The target is a SnoaL-like domain-containing protein from Burkholderiales, and the sequence used may be a single domain of it. The site is a face of β-strands and adjoining loops, where hydrophobic side chains lie alongside polar and charged ones.

Target sequence: MLPVLDQFYGALKALSAPGLAACVTNDFVLDWQGTDGIPWAGRWQGVEGLLAFVGKLEACLEIQDVQRLHVLEQGEVAVVVLRGRWRIKSTGRQVQATAANLFTFADGRIRSYTVLNNSAAFAEALAALPT

Starting design, an 82-residue minibinder: SQEREAQAILNLFKKLIEIFKDEPSEFLPILKDPLRHMARMNLSPKIKKELEEMVEDYRKKLDPKDRKRLEKIVKEVERESS

Co-folded model of the target and the binder:
């Protein structure tokens, strides 16, 4: 499972539609768990959804640091724990948080990617007065 | 199957609680989203019981301030799931 995850992150960073199509199932969904008011939250379907999601992130956030802390696997499920630091472009506020990224797999491909990040911290930083 | 997937997710979250056992300030802020995710799954009674036991076991290990934070998170998830 780790090789297909590495291929997926590489294809996502490169914005490669063929690369993403090779890593995900036809019914793939990214679900960024969060509250209303977070522009990149919600469900994003397929390769087109992934590219739109990255576009929304790039419009709203600067990634300052992301570290992979743990990878846990059981059956057709994996959790990747990341610690990251982001800056909200609209307010200039920074968010430092630990995320648990939940992956499910089918037929050697990623079926779902659920982001379990500190969505409350992002909502607060988005609503805050600019610095 | 959904049952096998839900069991695997639960088992992995149990491992996450152990990994972060000495860092509740890091783990509590993000715990709501995992609990909301599990609440939206169609969980069998067996897995619902295991989830409740996992949360209660974690609660017992927390100091009183962090217990209140956990209880607030659980209440919020329950309200959203009603």
């Amino acid at each position: 499972m780790l090789p297909v995850l590495d291929q997926f992150y590489g294809a996502l960073k490169a914005l490669s539609a063929p690369g993403l199509a090779a890593c995900v199932t036809n019914d793939f969904v990214l679900d960024w768990q969060g509250t209303d008011g977070i522009p990149w939250a919600g469900r994003w379907q397929g390769v087109e959804g992934l590219l739109a999601f990255v576009g929304k992130l790039e419009a709203c956030l600067e990634i300052q640091d992301v570290q992979r802390l743990h990878v846990l696997e059981q059956g057709e499920v994996a959790v990747v724990v990341l610690r990251g630091r982001w800056r909200i472009k609209s307010t200039g506020r920074q968010v430092q948080a630990t995320a648990a990224n939940l992956f499910t797999f089918a037929d050697g491909r990623i079926r779902s990617y659920t982001v379990l990040n500190n969505s409350a911290a992002f909502a607060e930083a988005l609503a805050a007065l600019p610095t | 199957s959904q049952e096998r997937e839900a069991q695997a997710i639960l088992n992995l979250f149990k491992k996450l609680i152990e990994i972060f056992k000495d860092e509740p300030s890091e783990f509590l802020p993000i715990l709501k989203d995992p609990l909301r995710h599990m609440a939206r799954m169609n969980l069998s009674p067996k897995i619902k019981k295991e989830l409740e036991e996992m949360v209660e076991d974690y609660r017992k290990k927390l100091d009183p301030k962090d217990r209140k934070r956990l209880e607030k998170i659980v209440k919020e998830v329950e309200r959203e799931s009603s």

The binder meets the site with its first two helices. All structures and binding changes here come from computational prediction, not measurement. Each candidate carries edits to the binder and is compared with the baseline, the best design up to that point.

## Candidate 1

I30→Y + R40→S is predicted to reduce affinity sharply. In helix 2, I30 rests against target T98, while R40 only grazes target Q33. Tyrosine may be too bulky here, but the candidate has no reliable modelled pose to show which edit is responsible.

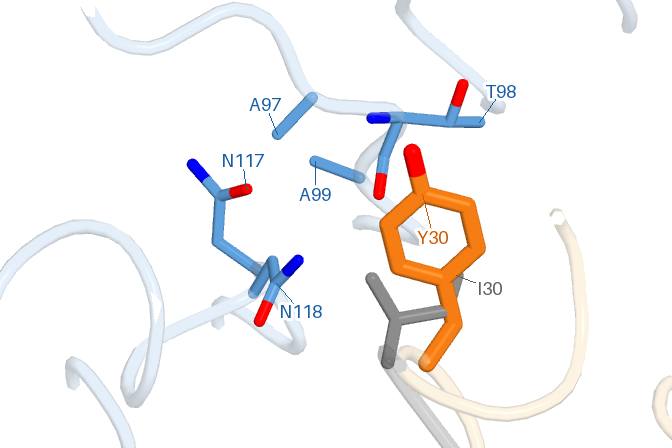
I30→Y overlaid on the baseline pose near target T98, A99 and N117, with the old side chain gray, the new one orange and target residues blue. Throughout, dashed lines are the polar contacts of just the one model drawn; a bond that most other predictions lack is treated as absent in the text.

## Candidate 2

Against the baseline, L12→E + D33→S is expected to be a much weaker binder. L12 in helix 1 nestles among target L72, E73, Q74, V77, A78 and V79. Glutamate hydrogen-bonds to the E73 backbone but leaves Q74, V77 and A78, and its charge probably suits this largely nonpolar patch poorly. In helix 2, S33 keeps target L116 but loses a hydrogen bond to target S119.

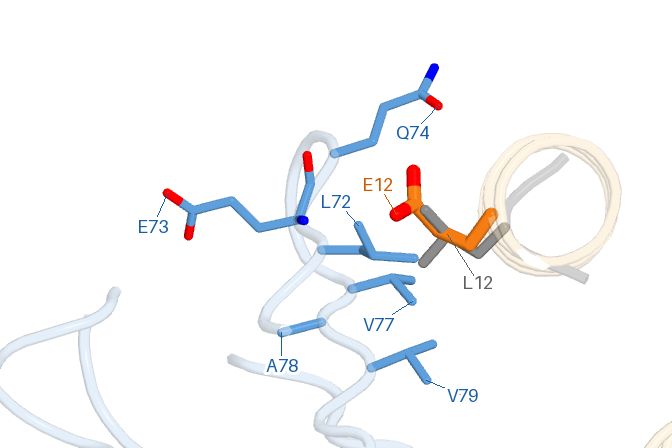
L12→E among target L72, E73, Q74, V77 and V79.

## Candidate 3

Modelled binding of E26→F + R40→P falls far short of the baseline. E26 in helix 2 forms a salt bridge with target R83 and a hydrogen bond to target T98, and a phenylalanine side chain can make neither. Proline may also distort the helix. The candidate cannot be placed with confidence, so both explanations are tentative.

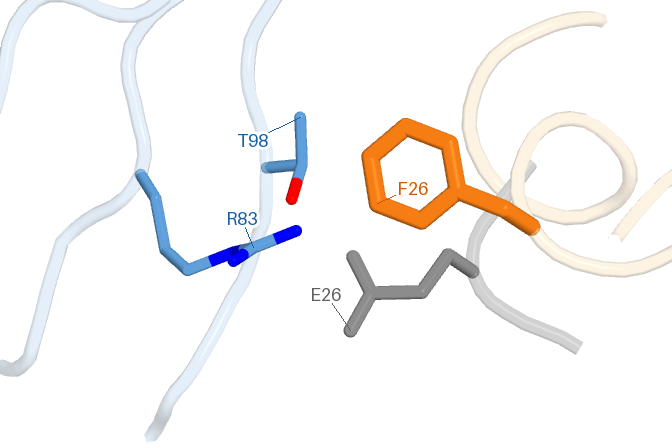
E26→F overlaid on the baseline pose beside target R83 and T98.

## Candidate 4

In silico, the affinity of L12→M + L16→F declines steeply. Both helix 1 leucines touch target L72 in the baseline, and no dependable pose emerges once they are replaced. Since the new residues are also hydrophobic, shape may matter here as well as polarity.

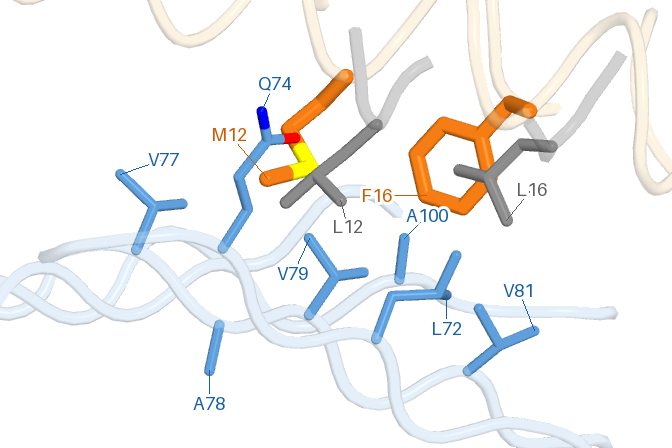
L12→M + L16→F near target L72, V77, V79 and V81.

## Candidate 5

With E5→R + L12→A, the binder is predicted to engage the target less readily. E5 in helix 1 pairs with target R111, whereas R5 hydrogen-bonds to target T114 and lies near the like-charged target R43. The pose shifts, and A12 touches target L102 instead of leucine's broad patch. Binder A8 and N11 also lose target Q74, suggesting that helix 1 is less well anchored.

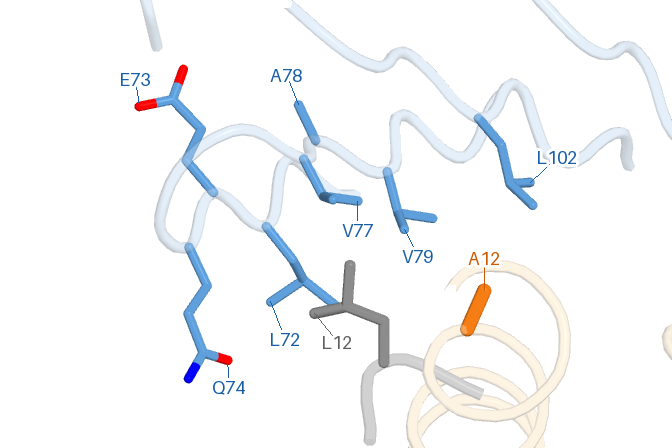
L12→A with target L72, Q74, V77, V79 and L102.

## Candidate 6

All told, L12→G + E26→I is computed to bind far more weakly. Its pose is uncertain, but glycine has no side chain to fill the patch around target V77 and V79, and isoleucine cannot form the salt bridge to target R83. Either loss could contribute.

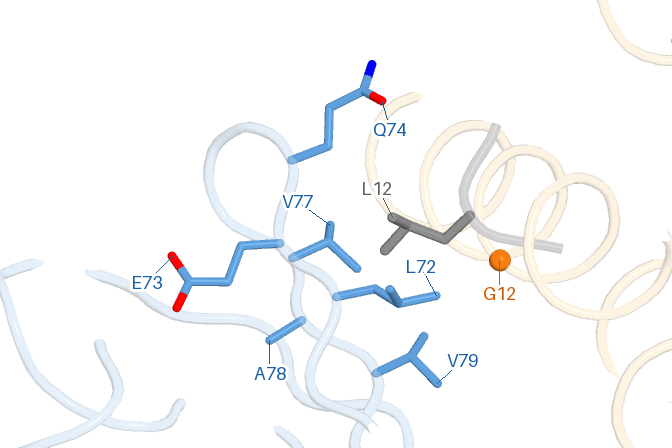
L12→G overlaid on the baseline pose near target L72, Q74, V77 and V79.

## Candidate 7

I9→F + D33→S is predicted to enhance affinity and becomes the baseline. I9 in helix 1 touches only target L102, while phenylalanine also reaches V77, V79 and T104. Binder N11 gains a hydrogen bond to target Q74, and binder F13 meets target V79. S33 gives up the hydrogen bond to target S119. Wider packing may explain the gain, though neither edit is tested alone.

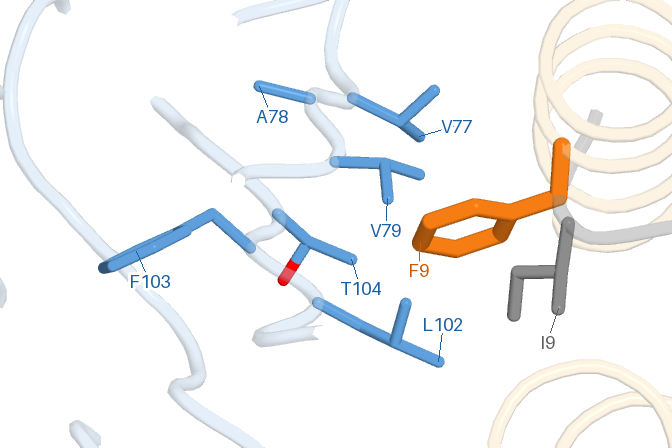
I9→F beside target V77, V79, L102 and T104.

## Candidate 8

Compared with the baseline, F9→T + K15→R is expected to be the stronger binder, and both edits are carried forward. T9 retains only target L102, while R15, further along helix 1, lies against target L72, which lysine merely brushed. Binder F13 moves from target V79 to L116, and binder L16 and P29 gain target V79 and N118, respectively. A large side chain at position 9 thus appears dispensable.

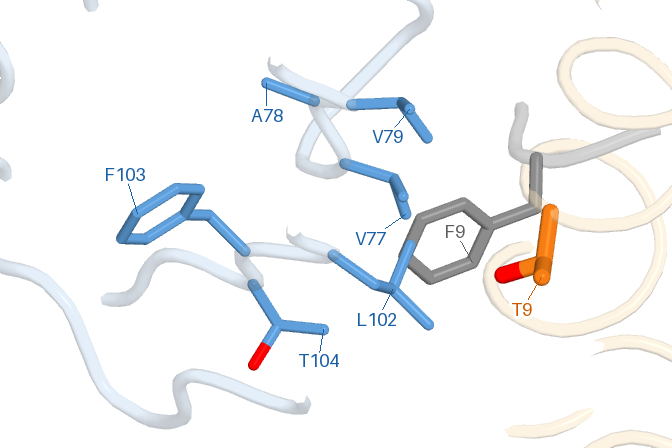
F9→T beside target V77, V79, L102 and T104.

## Candidate 9

In predicted binding, F20→H + E26→R underperforms the baseline by a wide margin. F20 in helix 1 covers target V81, which probably suits the more polar histidine less. R26 replaces the acidic partner of target R83 with a like charge. Repulsion is plausible, but no trustworthy pose confirms it.

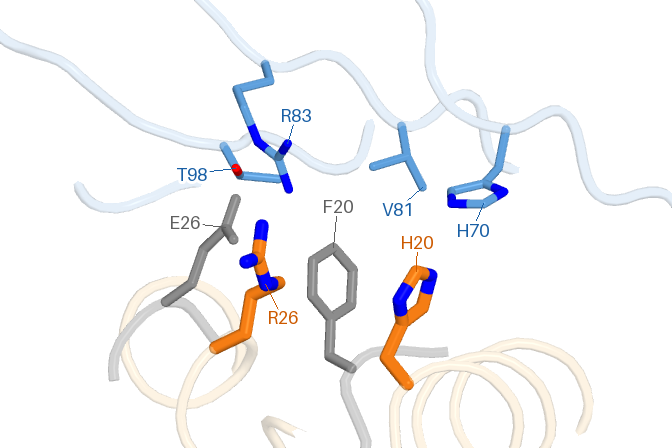
F20→H + E26→R overlaid on the baseline pose near target H70, V81, R83 and T98.

## Candidate 10

The computed affinity of E5→R + K61→S is about level with the baseline, which stays. R5 still touches target T104 but trades the salt bridge with target R111 for a close pair of positive charges. Position 61 in helix 3 has no steady target contact either way. The salt bridge seems to matter little, which points to L12→A as the likelier cause in candidate 5.

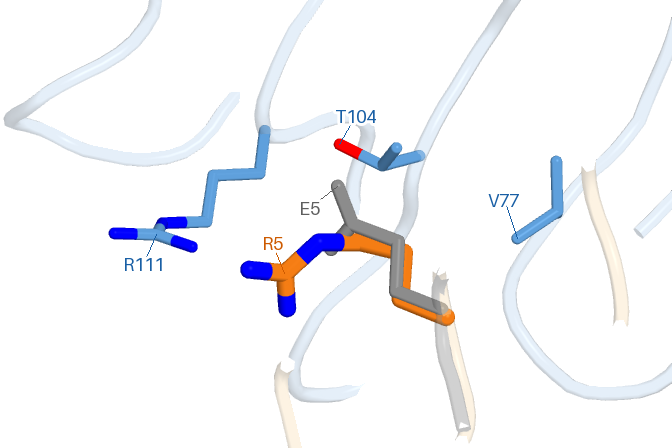
E5→R near target V77, T104 and R111.

## Candidate 11

Carrying N11→S + S33→N, the binder is modelled to bind less readily. The shorter S11 loses the hydrogen bond to target Q74 and most of its contact there. N33, like serine, touches target L116 and hydrogen-bonds to the target N117 backbone. The visible loss is at position 11, and a new hydrogen bond from binder R15 to the target E73 backbone apparently does not compensate.

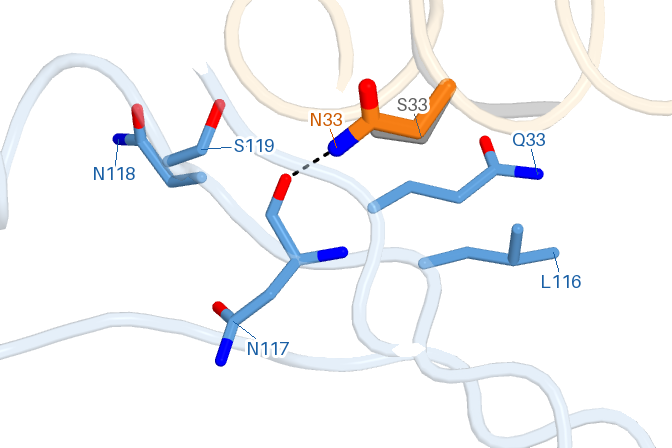
S33→N beside target Q33, L116 and N117.

## Candidate 12

Overall, N11→D + P29→Q is predicted to bind more weakly. D11 stays against target Q74 without the hydrogen bond. In helix 2, Q29 exchanges proline's contact with target N118 for a hydrogen bond to the target T98 backbone. Some contacts form elsewhere, but binder F13 and L16 lose target L116 and V79, respectively, which may outweigh them.

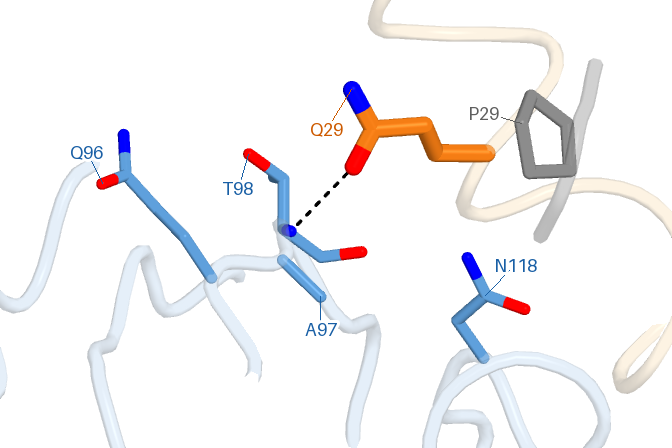
P29→Q near target A97, T98 and N118.

## Candidate 13

T9→L + F13→L is computed to be strongly affinity-reducing. L9 keeps target L102, but L13, one turn along helix 1, loses target L116 and finds no steady partner. Binder L16, P29 and I30 also shed contacts. The aromatic ring may help seat both helices, although its effect is not isolated.

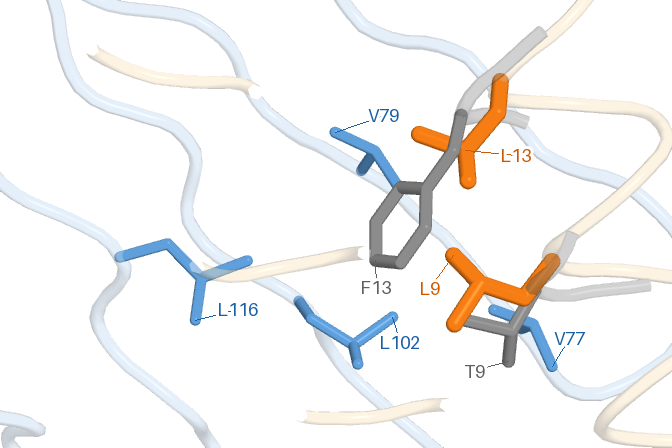
T9→L + F13→L with target V77, V79, L102 and L116.

## Candidate 14

Relative to the baseline, S33→D + P34→A is the stronger predicted binder and replaces it. The restored D33 keeps target L116 and the N117 backbone, and adds packing and a backbone hydrogen bond with target Q33. A34 only skims L116, which proline pressed against. Binder R40 gains a salt bridge with target D31, while binder N11 loses its hydrogen bond. Helix 2 may sit better with this pair.

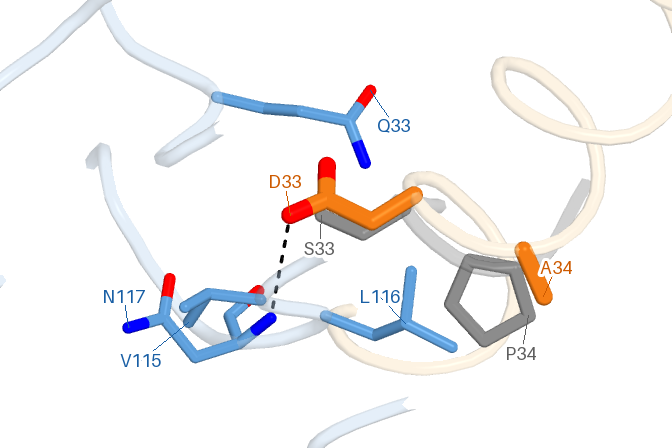
S33→D + P34→A beside target Q33, V115, L116 and N117.

## Candidate 15

Modelled binding of A8→L + R40→N roughly parallels the baseline, so neither edit is kept. L8 in helix 1 adds target E76 to alanine's contacts with Q74 and V77, and binder R4 forms a salt bridge with E76. N40 loses the bridge to target D31. These changes may cancel, or each may be minor.

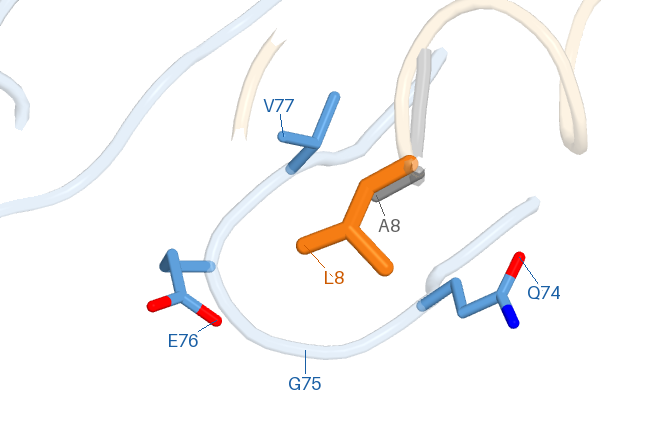
A8→L near target Q74, G75, E76 and V77.

## Candidate 16

In silico, affinity declines with L12→N + D33→N. Of leucine's target partners, N12 holds only V79. N33 keeps its packing but loses the backbone hydrogen bond to target Q33. Both losses may count, and the first fits the earlier results at position 12.

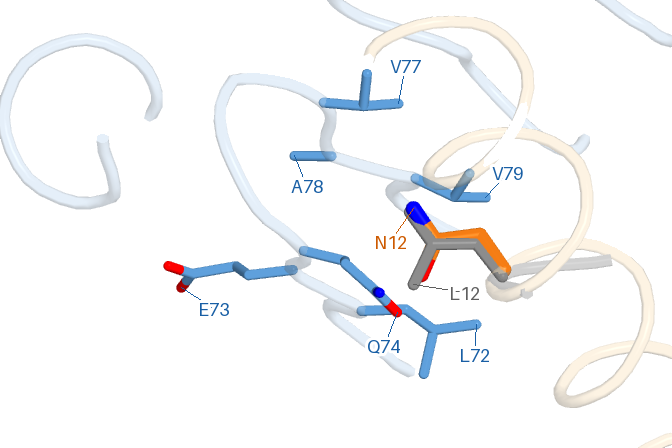
L12→N among target L72, Q74, V77 and V79.

## Candidate 17

With A8→K + H37→Y, the binder is expected to bind much as before, and the baseline stands. K8 adds a salt bridge with target E76, while Y37 in helix 2 lies on target L102 and T114 just as histidine does. Binder N11 regains its hydrogen bond to target Q74. The contacts do not explain why these additions bring no gain.

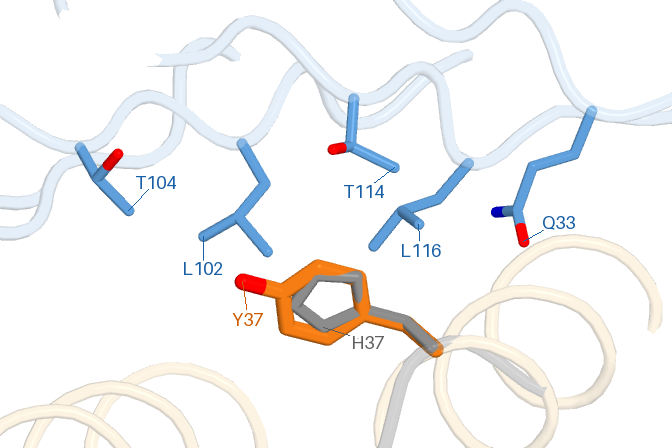
H37→Y beside target Q33, L102, T114 and L116.

## Candidate 18

On balance, L12→Q + E26→A is predicted to bind much more weakly. Q12 retains only target L72 and V79, and A26 loses both the salt bridge to target R83 and the hydrogen bond to target T98. Loosening both helices at once probably accounts for the size of the drop.

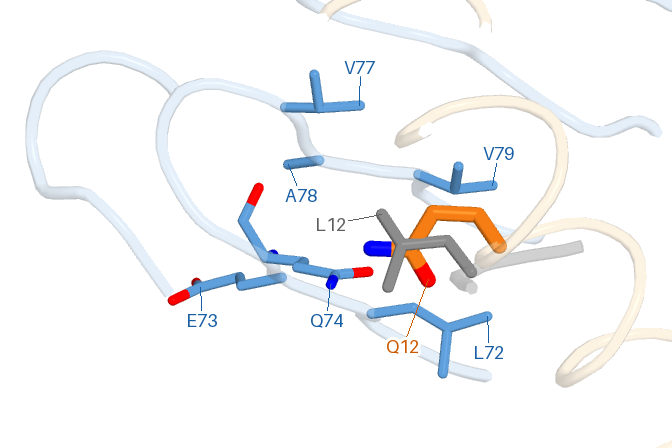
L12→Q among target L72, Q74, V77 and V79.

## Candidate 19

A8→E + E23→D is computed to be roughly affinity-neutral and is not adopted. E8 keeps target Q74 and V77, adds G75 and hydrogen-bonds to the E76 backbone. In a binder loop, E23 scarcely reaches target R83, and the shorter D23 makes no steady contact. Both positions appear tolerant.

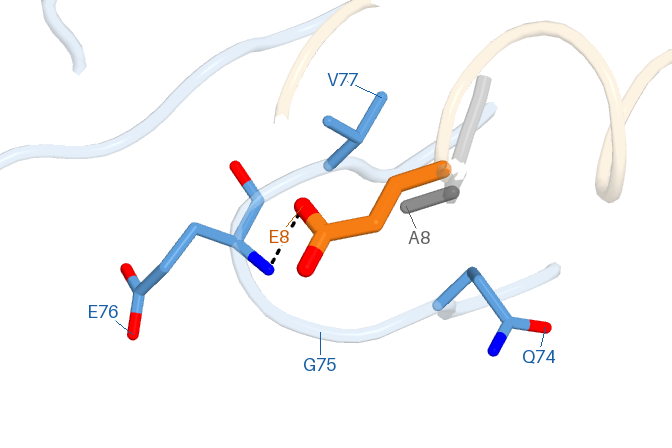
A8→E near target Q74, G75, E76 and V77.

## Final design and target preferences

Candidate 14 is the best design, with far better predicted binding than the start. Its net edits are I9→T + K15→R + P34→A, since position 33 returns to aspartate.

Final sequence: SQEREAQATLNLFKRLIEIFKDEPSEFLPILKDALRHMARMNLSPKIKKELEEMVEDYRKKLDPKDRKRLEKIVKEVERESS

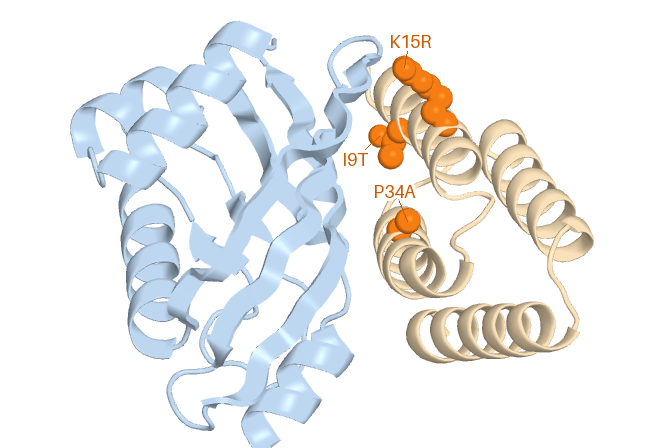
The final complex, with the target pale blue, the binder pale orange and side chains that differ from the start as orange spheres.

The predictions favor nonpolar packing along the target's strands, supported by well-placed polar contacts. Because edits come in pairs, preferences at single positions are inferences. The clearest is for binder L12 against target L72, V77 and V79: every candidate with a smaller, polar, charged or methionine replacement fares worse. Next is binder E26, facing target R83 and T98, where every replacement accompanies a large predicted loss.

With thinner evidence, the predictions favor keeping the binder's aromatic F13 and F20, its aliphatic L16 and I30, and N11 beside target Q74. Binder T9 does well together with R15, as does D33 with A34 near target Q33, L116 and N117. Binder position 8 accepts nonpolar or charged side chains, and position 37 accepts histidine or tyrosine, but extra contacts to target E76 bring no evident benefit.

The changes to avoid, by these predictions, are replacing L12, removing or reversing the charge of E26, and reshaping the binder's hydrophobic side chains that already fit the strand surface.